The target is a transposase from Mesorhizobium, possibly a single domain of it.

Target sequence: MAHLQRENDEEFERSGADVEPRIEVVEACGEWFVRVVGDDQQDSRQFELESIALAYAEGQRRRLKLANIVRL

Starting antibody Fv, numbered sequentially along each chain: VH: EVQLVESGAEVKKPGSSVKVSCKASGDVSSSLRLSWVRQAPGQGLEWMGGILVVMDIANYAQKFQGRVTITADESTSTAYMELSSLRSEDTAVYYCARSQRMDYGGSGNGAAMDVWGQGTTVTVSS VL: QSALTQPASVSGSLGQSVTISCTGSSSYDISNYAVSWYQQHPGKAPNLMIYDSNRQSGVSNRFSGSKSGNTASLTISGLQAEDEADYYCSSYLRNMRFVFGGGTKLTVL

Predicted structure:
């Protein structure tokens, strides 16, 4: 089990251009970047190590009560 | 192979803003990183800032903090650099360049700018 | 003031060798960072020549890079007229951030 499904109420879609809350993780040039989307606090961070980036992303996932982390 | 094409030359008045684009094409990575580097006439190269295109996140040189904004449109692989409150000393050629990982397999996280745009000349005159 | 110090100019005769230095400061030590070298001809974009000691594709083996302590060196042997250009050293710090030397004008006599 490498990922979590969204909750069953995803069928109640919001219309228009609402920003979908998410946490994104990507590797670029040997560095790791984590961005929190839809948080009023602007939050993007750089990490040297994958394990630390994923730990940070998991903490943010729990804080925002999100089902998963988006690996880009 | 990646190519970077920048927008055309600009002539601006002091106090205005300029926005230069840089479109990446070819074999573009989903983790594309671009830098903006400027060069005033007869002067050296000056790193202004960089962006991770897929996340639209940027970091800036201290000298330009507060006047420069770098953004990206991931869907078109294009970055934008906007410099505000222009002065005559902002007259320069503005390059975009791809940041590429150079140190695979080691503990280093080294990068270099291995692909460059053609440069955009911005002239600020009263 | 550049984070990396280069001589403003160097010169050498056709067929000779020259070395361009690039020195970190007390606040920026390059001994543990890779140093890149860029060549720029008038009116042209810079071109990456060397990352650390590794030549980029298509770069002549007359160009070599080395580093000792807080000083990196670009050596160009067998000087040719086309080598006349500006040369910049650069280093990558982290988080997308680069620094440049002030540049060195190479004149081929």
């Amino acid at each position: 089990m490498a990922h979590l499904q969204r909750e069953n109420d995803e069928e109640f879609e919001r219309s228009g251009a609402d920003v979908e809350p998410r946490i994104e993780v990507v590797e670029a040039c040997g560095e790791w970047f984590v961005r929190v989307v839809g948080d009023d606090q602007q939050d993007s961070r750089q990490f040297e190590l994958e394990s630390i980036a994923l730990a940070y992303a998991e903490g943010q996932r729990r804080r925002l009560k999100l089902a998963n982390i988006v690996r880009l | 192979e990646v190519q970077l094409v920048e927008s055309g030359a600009e002539v601006k008045k002091p106090g205005s803003s300029v926005k230069v684009s840089c479109k990446a094409s070819g074999d573009v990575s989903s983790s594309l990183r671009l830098s903006w580097v400027r060069q005033a006439p007869g002067q050296g190269l000056e790193w202004m800032g960089g962006i991770l295109v897929v996340m639209d996140i940027a970091n800036y040189a201290q000298k330009f903090q507060g006047r420069v904004t770098i953004t990206a449109d991931e869907s078109t692989s294009t970055a934008y650099m906007e410099l505000s409150s222009l002065r005559s000393e902002d007259t320069a050629v503005y390059y975009c360049a791809r940041s590429q990982r150079m140190d695979y397999g080691g503990s280093g996280n080294g990068a270099a700018m291995d692909v460059w745009g053609q440069g955009t000349t911005v002239t600020v005159s009263s | 003031q550049s984070a990396l110090t280069q001589p403003a100019s160097v010169s050498g005769s056709l067929g000779q060798s020259v070395t361009i230095s690039c020195t970190g400061s007390s606040s920026y030590d390059i001994s543990n960072y890779a140093v890149s070298w860029y060549q720029q001809h008038p009116g042209k974009a810079p071109n990456l020549m060397i990352y650390d000691s590794n030549r980029q594709s298509g770069v002549s083996n007359r160009f070599s890079g080395s580093k000792s302590g807080n000083t990196a060196s670009l050596t160009i042997s067998g000087l040719q007229a086309e080598d006349e250009a500006d040369y910049y050293c650069s280093s990558y710090l982290r988080n997308m951030r680069f620094v440049f030397g002030g540049g060195t004008k190479l004149t081929v006599l």

All structures and effects on binding described here are computed predictions, plausible but never measured.

The first trial makes the change VH I57P in CDR-H2, and the variant scores below the starting design. Neither version can be placed reliably on the target, so contacts do not explain the difference. Proline restricts the backbone and lacks an amide hydrogen, which may suit this loop poorly. The starting design remains the baseline, the best design so far and the one on which the next change is made.

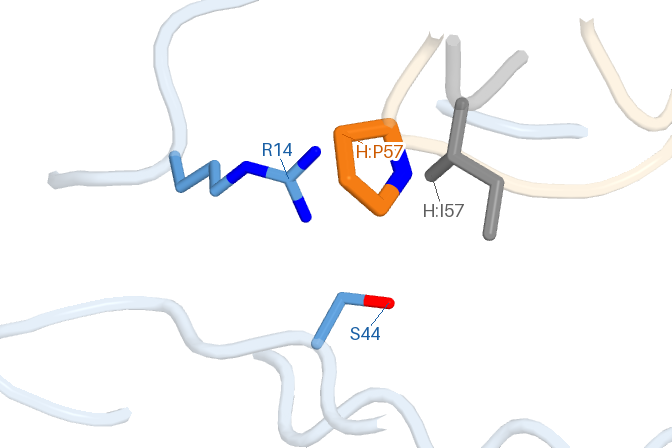
VH I57P near target R14 and S44, with the old binder laid onto the new pose, the old side chain in gray, the new one in orange and target residues in blue. Here and below, any dashes link polar atoms that lie close in one sampled model; the text counts only contacts that most of the models share.

Trial 2, VH S99A in CDR-H3, is predicted to stabilize the complex. The Fv now has a credible position on the target, although VH A99 only grazes target C29. So marginal a contact hardly accounts for the gain, and removing the hydroxyl may instead influence how the base of the loop sits. VH S99A enters the baseline.

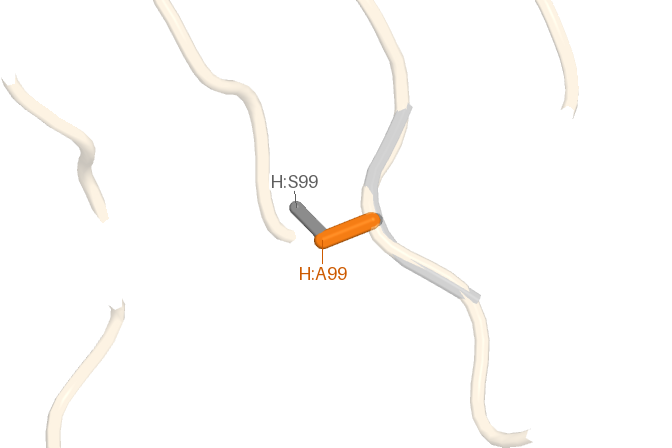
VH S99A, with the old binder laid onto the new pose and no target residue near enough to draw.

In trial 3, VL M96R in CDR-L3 is predicted to destabilize the complex severely. The methionine rests against target F33, whereas the arginine variant has no well-defined binding mode. A flexible, nonpolar side chain probably suits this aromatic surface better than a charged group that is costly to bury. VL M96 stays.

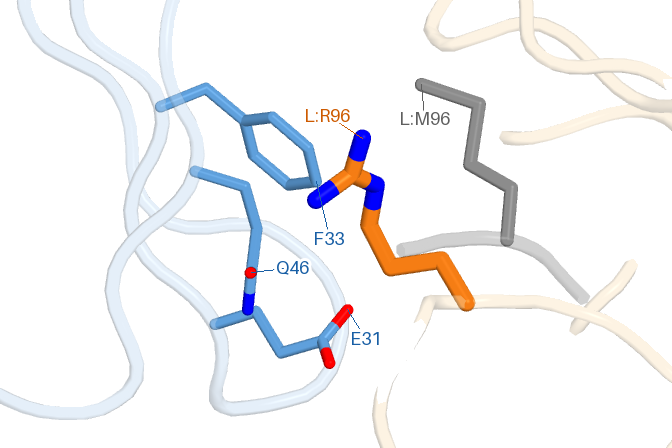
VL M96R laid onto the earlier pose, beside target E31, F33 and Q46.

Trial 4 returns to CDR-H2 with VH I57E, which scores far below the baseline. The isoleucine lies against target F33 and S44, and with glutamate the placement of the Fv becomes uncertain. A carboxylate is likely a poor partner for the phenyl ring, particularly on a target face already rich in glutamates. Isoleucine is retained, having outscored both proline and glutamate.

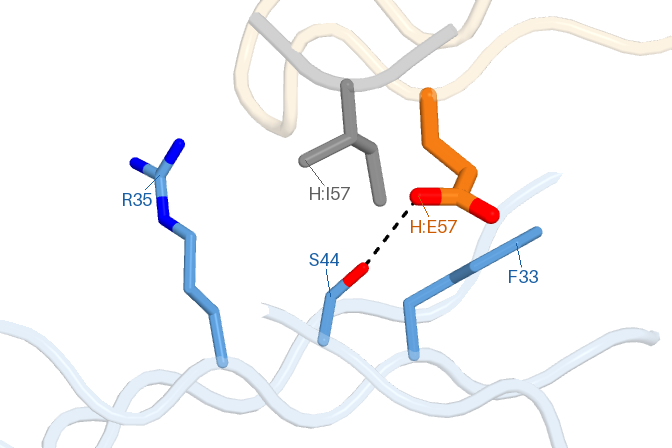
VH I57E with target F33, R35 and S44.

Trial 5 introduces VL N95D in CDR-L3, and the variant is expected to be a weaker binder. VL N95 makes a backbone hydrogen bond to target E31 and contacts target Q46, while the aspartate variant yields no dependable pose. The two side chains are nearly the same shape, which points to the new negative charge, perhaps repelled by target E31 and E48. The change is dropped.

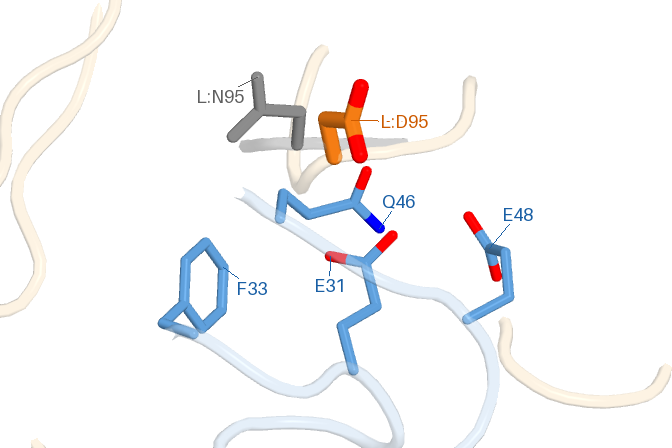
VL N95D laid onto the earlier pose, among target E31, F33, Q46 and E48.

In trial 6, VH M55W in CDR-H2 is predicted to destabilize the complex. The methionine lies across two target strands, touching E24, V25 and V26 on one and F33, V34 and R35 on the other. It also reaches target L72 and forms a backbone hydrogen bond to R35. With tryptophan no reliable arrangement emerges, possibly because the bulky, rigid ring cannot follow this surface as methionine does. The baseline is unchanged.

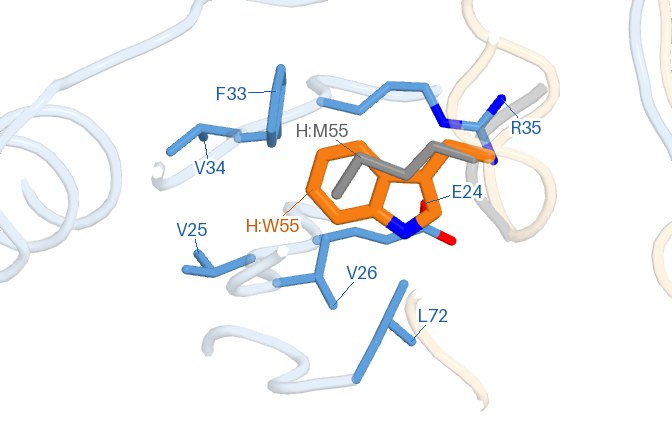
VH M55W laid onto the earlier pose, with target E24 to V26, F33 to R35 and L72.

Trial 7 places a smaller residue at the same site, VH M55V, and scores far below the baseline. The broad contact of methionine with both target strands again gives way to an uncertain pose. Valine is nonpolar, but it is short and branched and probably cannot span the same area. Together, the two trials suggest that this position needs reach and flexibility as well as hydrophobicity, and VH M55 is kept.

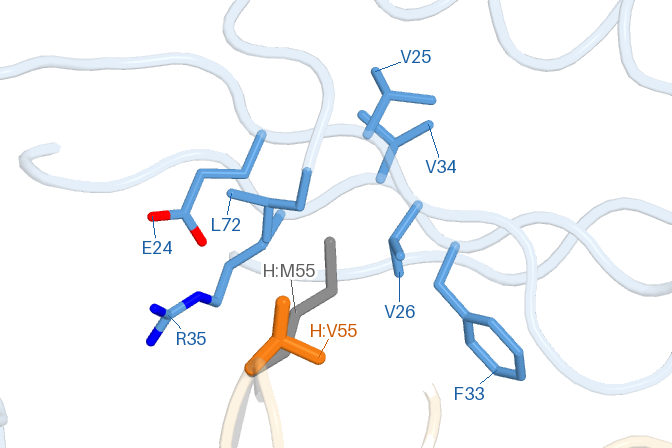
VH M55V laid onto the earlier pose, beside target E24 to V26, F33 to R35 and L72.

Trial 8, VH R101Y in CDR-H3, is expected to give a weaker binder. The arginine forms a salt bridge with target E27 and lies along the target loop at C29 and G30. The tyrosine variant cannot be positioned with confidence, so on this baseline the link to E27 may help hold the Fv in place. Arginine stays.

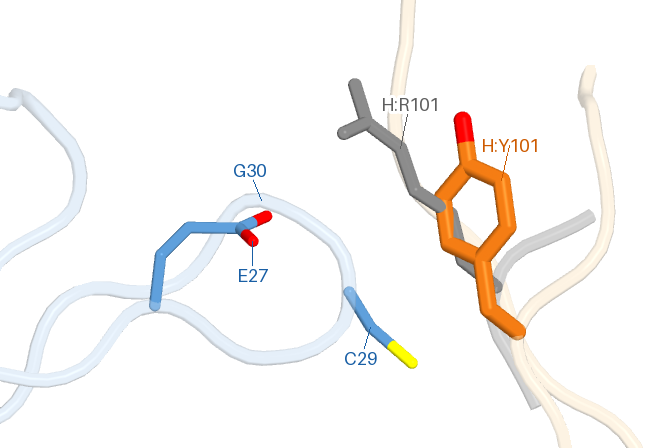
VH R101Y with target E27, C29 and G30.

In trial 9, VH S31N in CDR-H1 is predicted to stabilize the complex substantially. Serine simply touches target A28, whereas asparagine keeps that contact and adds a hydrogen bond to the backbone of target E27. VH A111 also comes into contact with target C29. The longer amide side chain appears to reach a main-chain partner that serine cannot, which may fix the Fv more precisely against this strand. The baseline now carries VH S31N and S99A.

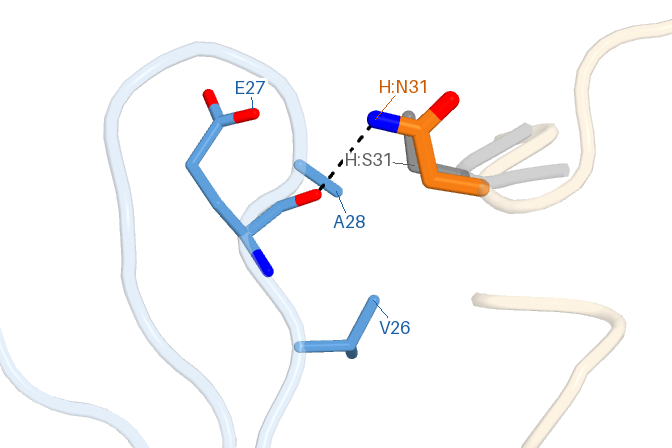
VH S31N next to target V26, E27 and A28.

Trial 10 makes the CDR-H3 change VH R101N, and the result is expected to be a much weaker binder. Asparagine still touches target C29, but the salt bridge to E27 and the contact with G30 are lost, and the Fv shifts on the target. The short side chain seems unable to replace either the charge of arginine or its coverage of the target loop. The change is not carried forward.

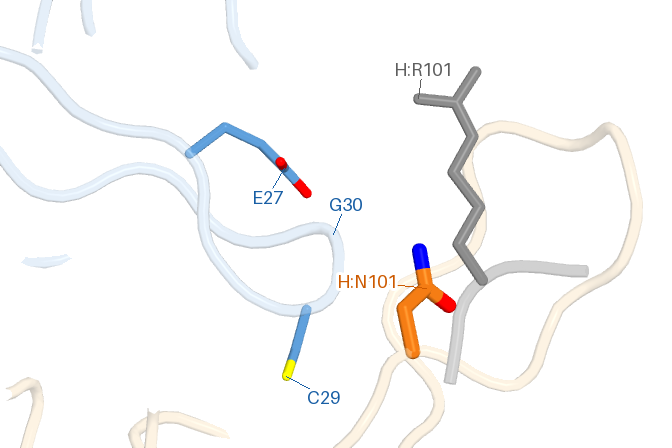
VH R101N beside target E27, C29 and G30.

Trial 11, VL Y92L in CDR-L3, scores below the baseline. Tyrosine both rests against target E31 and hydrogen bonds to it, while leucine only brushes target C29 in an altered pose. VH V54 gains a backbone hydrogen bond to target R35, and VL M96 picks up target C29 and E31. However, VH R33 loses target A28, and VH M55 loses both its contact with target V25 and its backbone hydrogen bond to R35. The tyrosine's bond to E31, which a leucine side chain cannot make, may therefore help orient the whole interface. VL Y92 is retained.

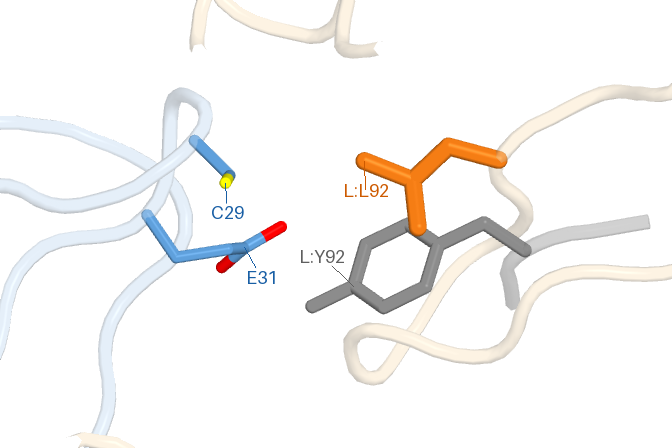
VL Y92L with target C29 and E31.

In trial 12, VH R33V in CDR-H1 is expected to give a stronger binder. Arginine contacts target A28 and C29 and forms a salt bridge with target E31, and valine keeps only the C29 contact. Elsewhere, VH N31 gains a further hydrogen bond to target E27, and VL Y92 now meets C29. A compact nonpolar residue may let the target loop settle between VH and VL, outweighing the lost charge pair. VH R33V joins S31N and S99A in the baseline.

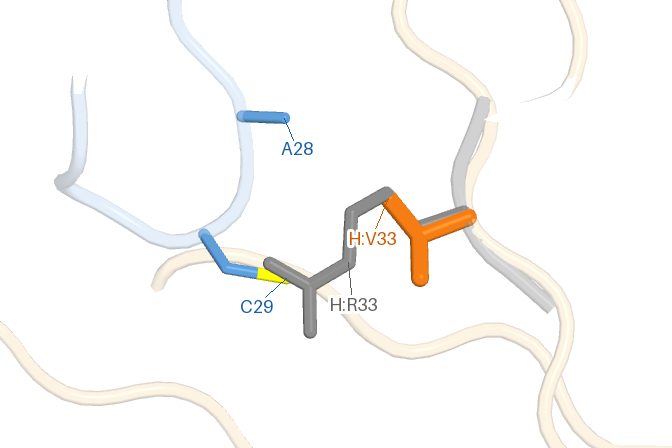
VH R33V near target A28 and C29, with the old binder laid onto the new pose.

Trial 13 repeats VH R101Y on this baseline, and the variant scores about level with it. Tyrosine gives up the salt bridge to target E27 but maintains contact with C29 and G30, and VL R94 gains packing against target E48. The contrast with trial 8 suggests that the salt bridge matters less once VH N31 also holds E27, although VH S31N and R33V both separate the two backgrounds and neither can be credited alone. The baseline keeps arginine.

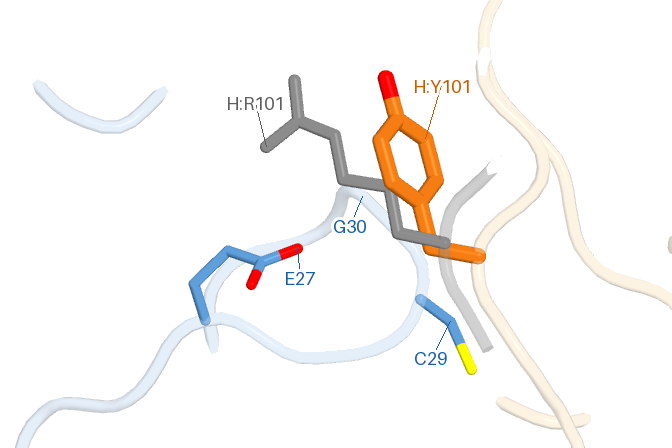
VH R101Y alongside target E27, C29 and G30.

Trial 14, VL R94M in CDR-L3, is predicted to leave the stability of the complex essentially unchanged. A salt bridge with target E48 is exchanged for packing against target E31 and E48. The new contacts may offset the loss, or the charge pair may contribute little, as is common for salt bridges open to water. The change is not adopted.

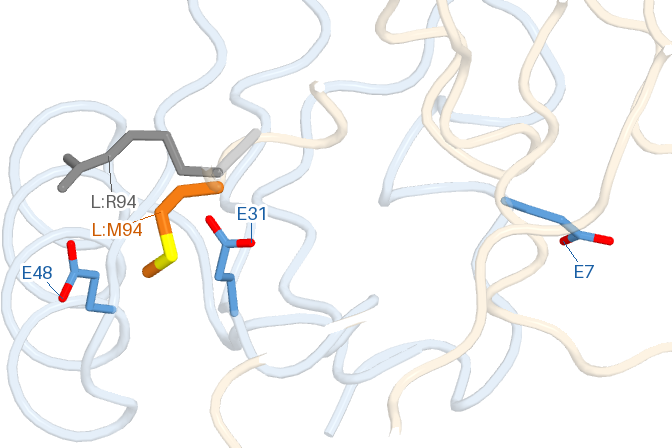
VL R94M with target E7, E31 and E48.

In trial 15, the neighboring change VL N95T scores about the same as the baseline. Threonine preserves the backbone hydrogen bond to target E31 and loses the contact with target Q46, which thus appears dispensable. Read with trial 5, this suggests that the position accepts small, neutral polar residues more readily than an acidic one. VL N95 remains.

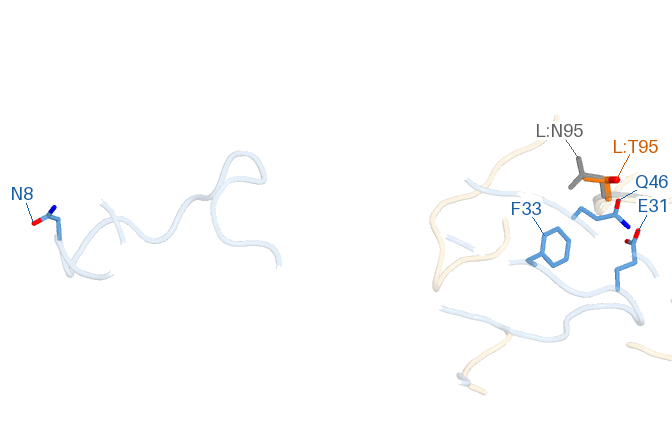
VL N95T among target N8, E31, F33 and Q46.

Trial 16 introduces VH R101K in CDR-H3, and the variant is expected to bind about as well as the baseline. Lysine covers target C29 and G30 but, despite its charge, forms no salt bridge with E27. Arginine, tyrosine and lysine all make these loop contacts here and score alike, so sufficient size seems to count for more than charge. The shorter asparagine fits that reading, though it is tested only on an earlier baseline. VH R101 stays.

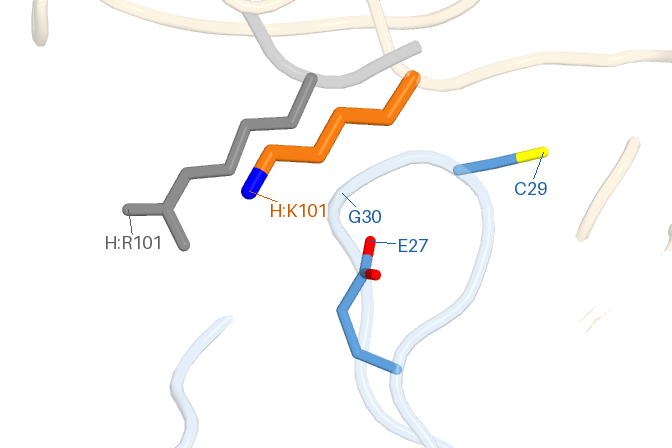
VH R101K near target E27, C29 and G30.

Trial 17, VH N109V in CDR-H3, has no appreciable predicted effect on the complex. Asparagine makes only glancing contact with target C29, G30 and E48, and valine just skims G30, while VL R94 gains a contact with target E31. The position probably lies too far toward the rim for this exchange to matter, and the baseline stands.

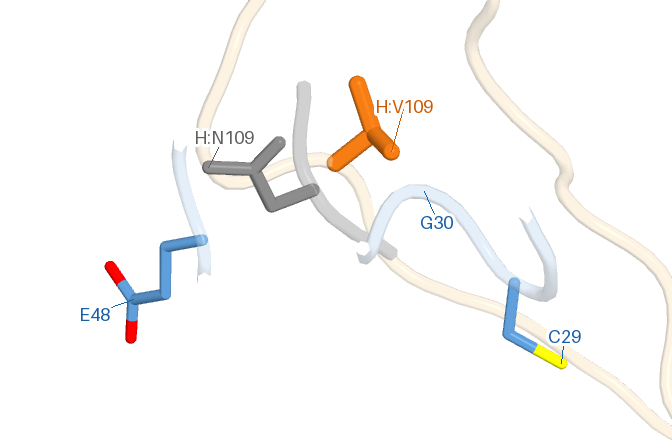
VH N109V with target C29, G30 and E48.

The best design overall is that of trial 12, which combines VH S31N, R33V and S99A. It scores far above the starting design and has a confidently predicted interface.

Final sequence: VH: EVQLVESGAEVKKPGSSVKVSCKASGDVSSNLVLSWVRQAPGQGLEWMGGILVVMDIANYAQKFQGRVTITADESTSTAYMELSSLRSEDTAVYYCARAQRMDYGGSGNGAAMDVWGQGTTVTVSS VL: QSALTQPASVSGSLGQSVTISCTGSSSYDISNYAVSWYQQHPGKAPNLMIYDSNRQSGVSNRFSGSKSGNTASLTISGLQAEDEADYYCSSYLRNMRFVFGGGTKLTVL

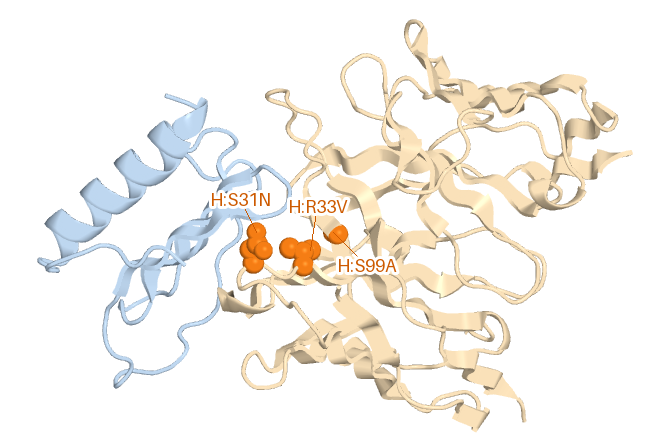
The whole final complex, with the target in pale blue, the binder in pale orange and the side chains changed by VH S31N, R33V and S99A as orange spheres.

The predictions favor a binder that covers the target strands around F33 with nonpolar side chains. VH M55 makes the broadest contact, spanning target E24 to V26 and F33 to R35, and appears to need a long, flexible side chain. Around it, VH L52 and VL M96 meet target F33, VH V54 meets L72 and VH I57 meets S44. The changes to avoid here are a bulky ring or a short branched residue at VH 55, proline or glutamate at VH 57, and arginine at VL 96.

Along target E27 to E31, the predictions favor close packing and hydrogen bonds from neutral residues. This means asparagine at VH 31 for target E27, tyrosine rather than leucine at VL 92 for target E31, compact nonpolar residues at VH 33 and VH 111 against target C29, and alanine rather than serine at VH 99. VH 101 does best with a side chain large enough to cover target C29 and G30, and VL 95 with a neutral residue rather than aspartate, while VL 94 and VH 109 tolerate the replacements tried. Although this target face is acidic, the modelled salt bridges to E27, E31 and E48 can each be given up without a predicted penalty when the surrounding packing and hydrogen bonds are in place.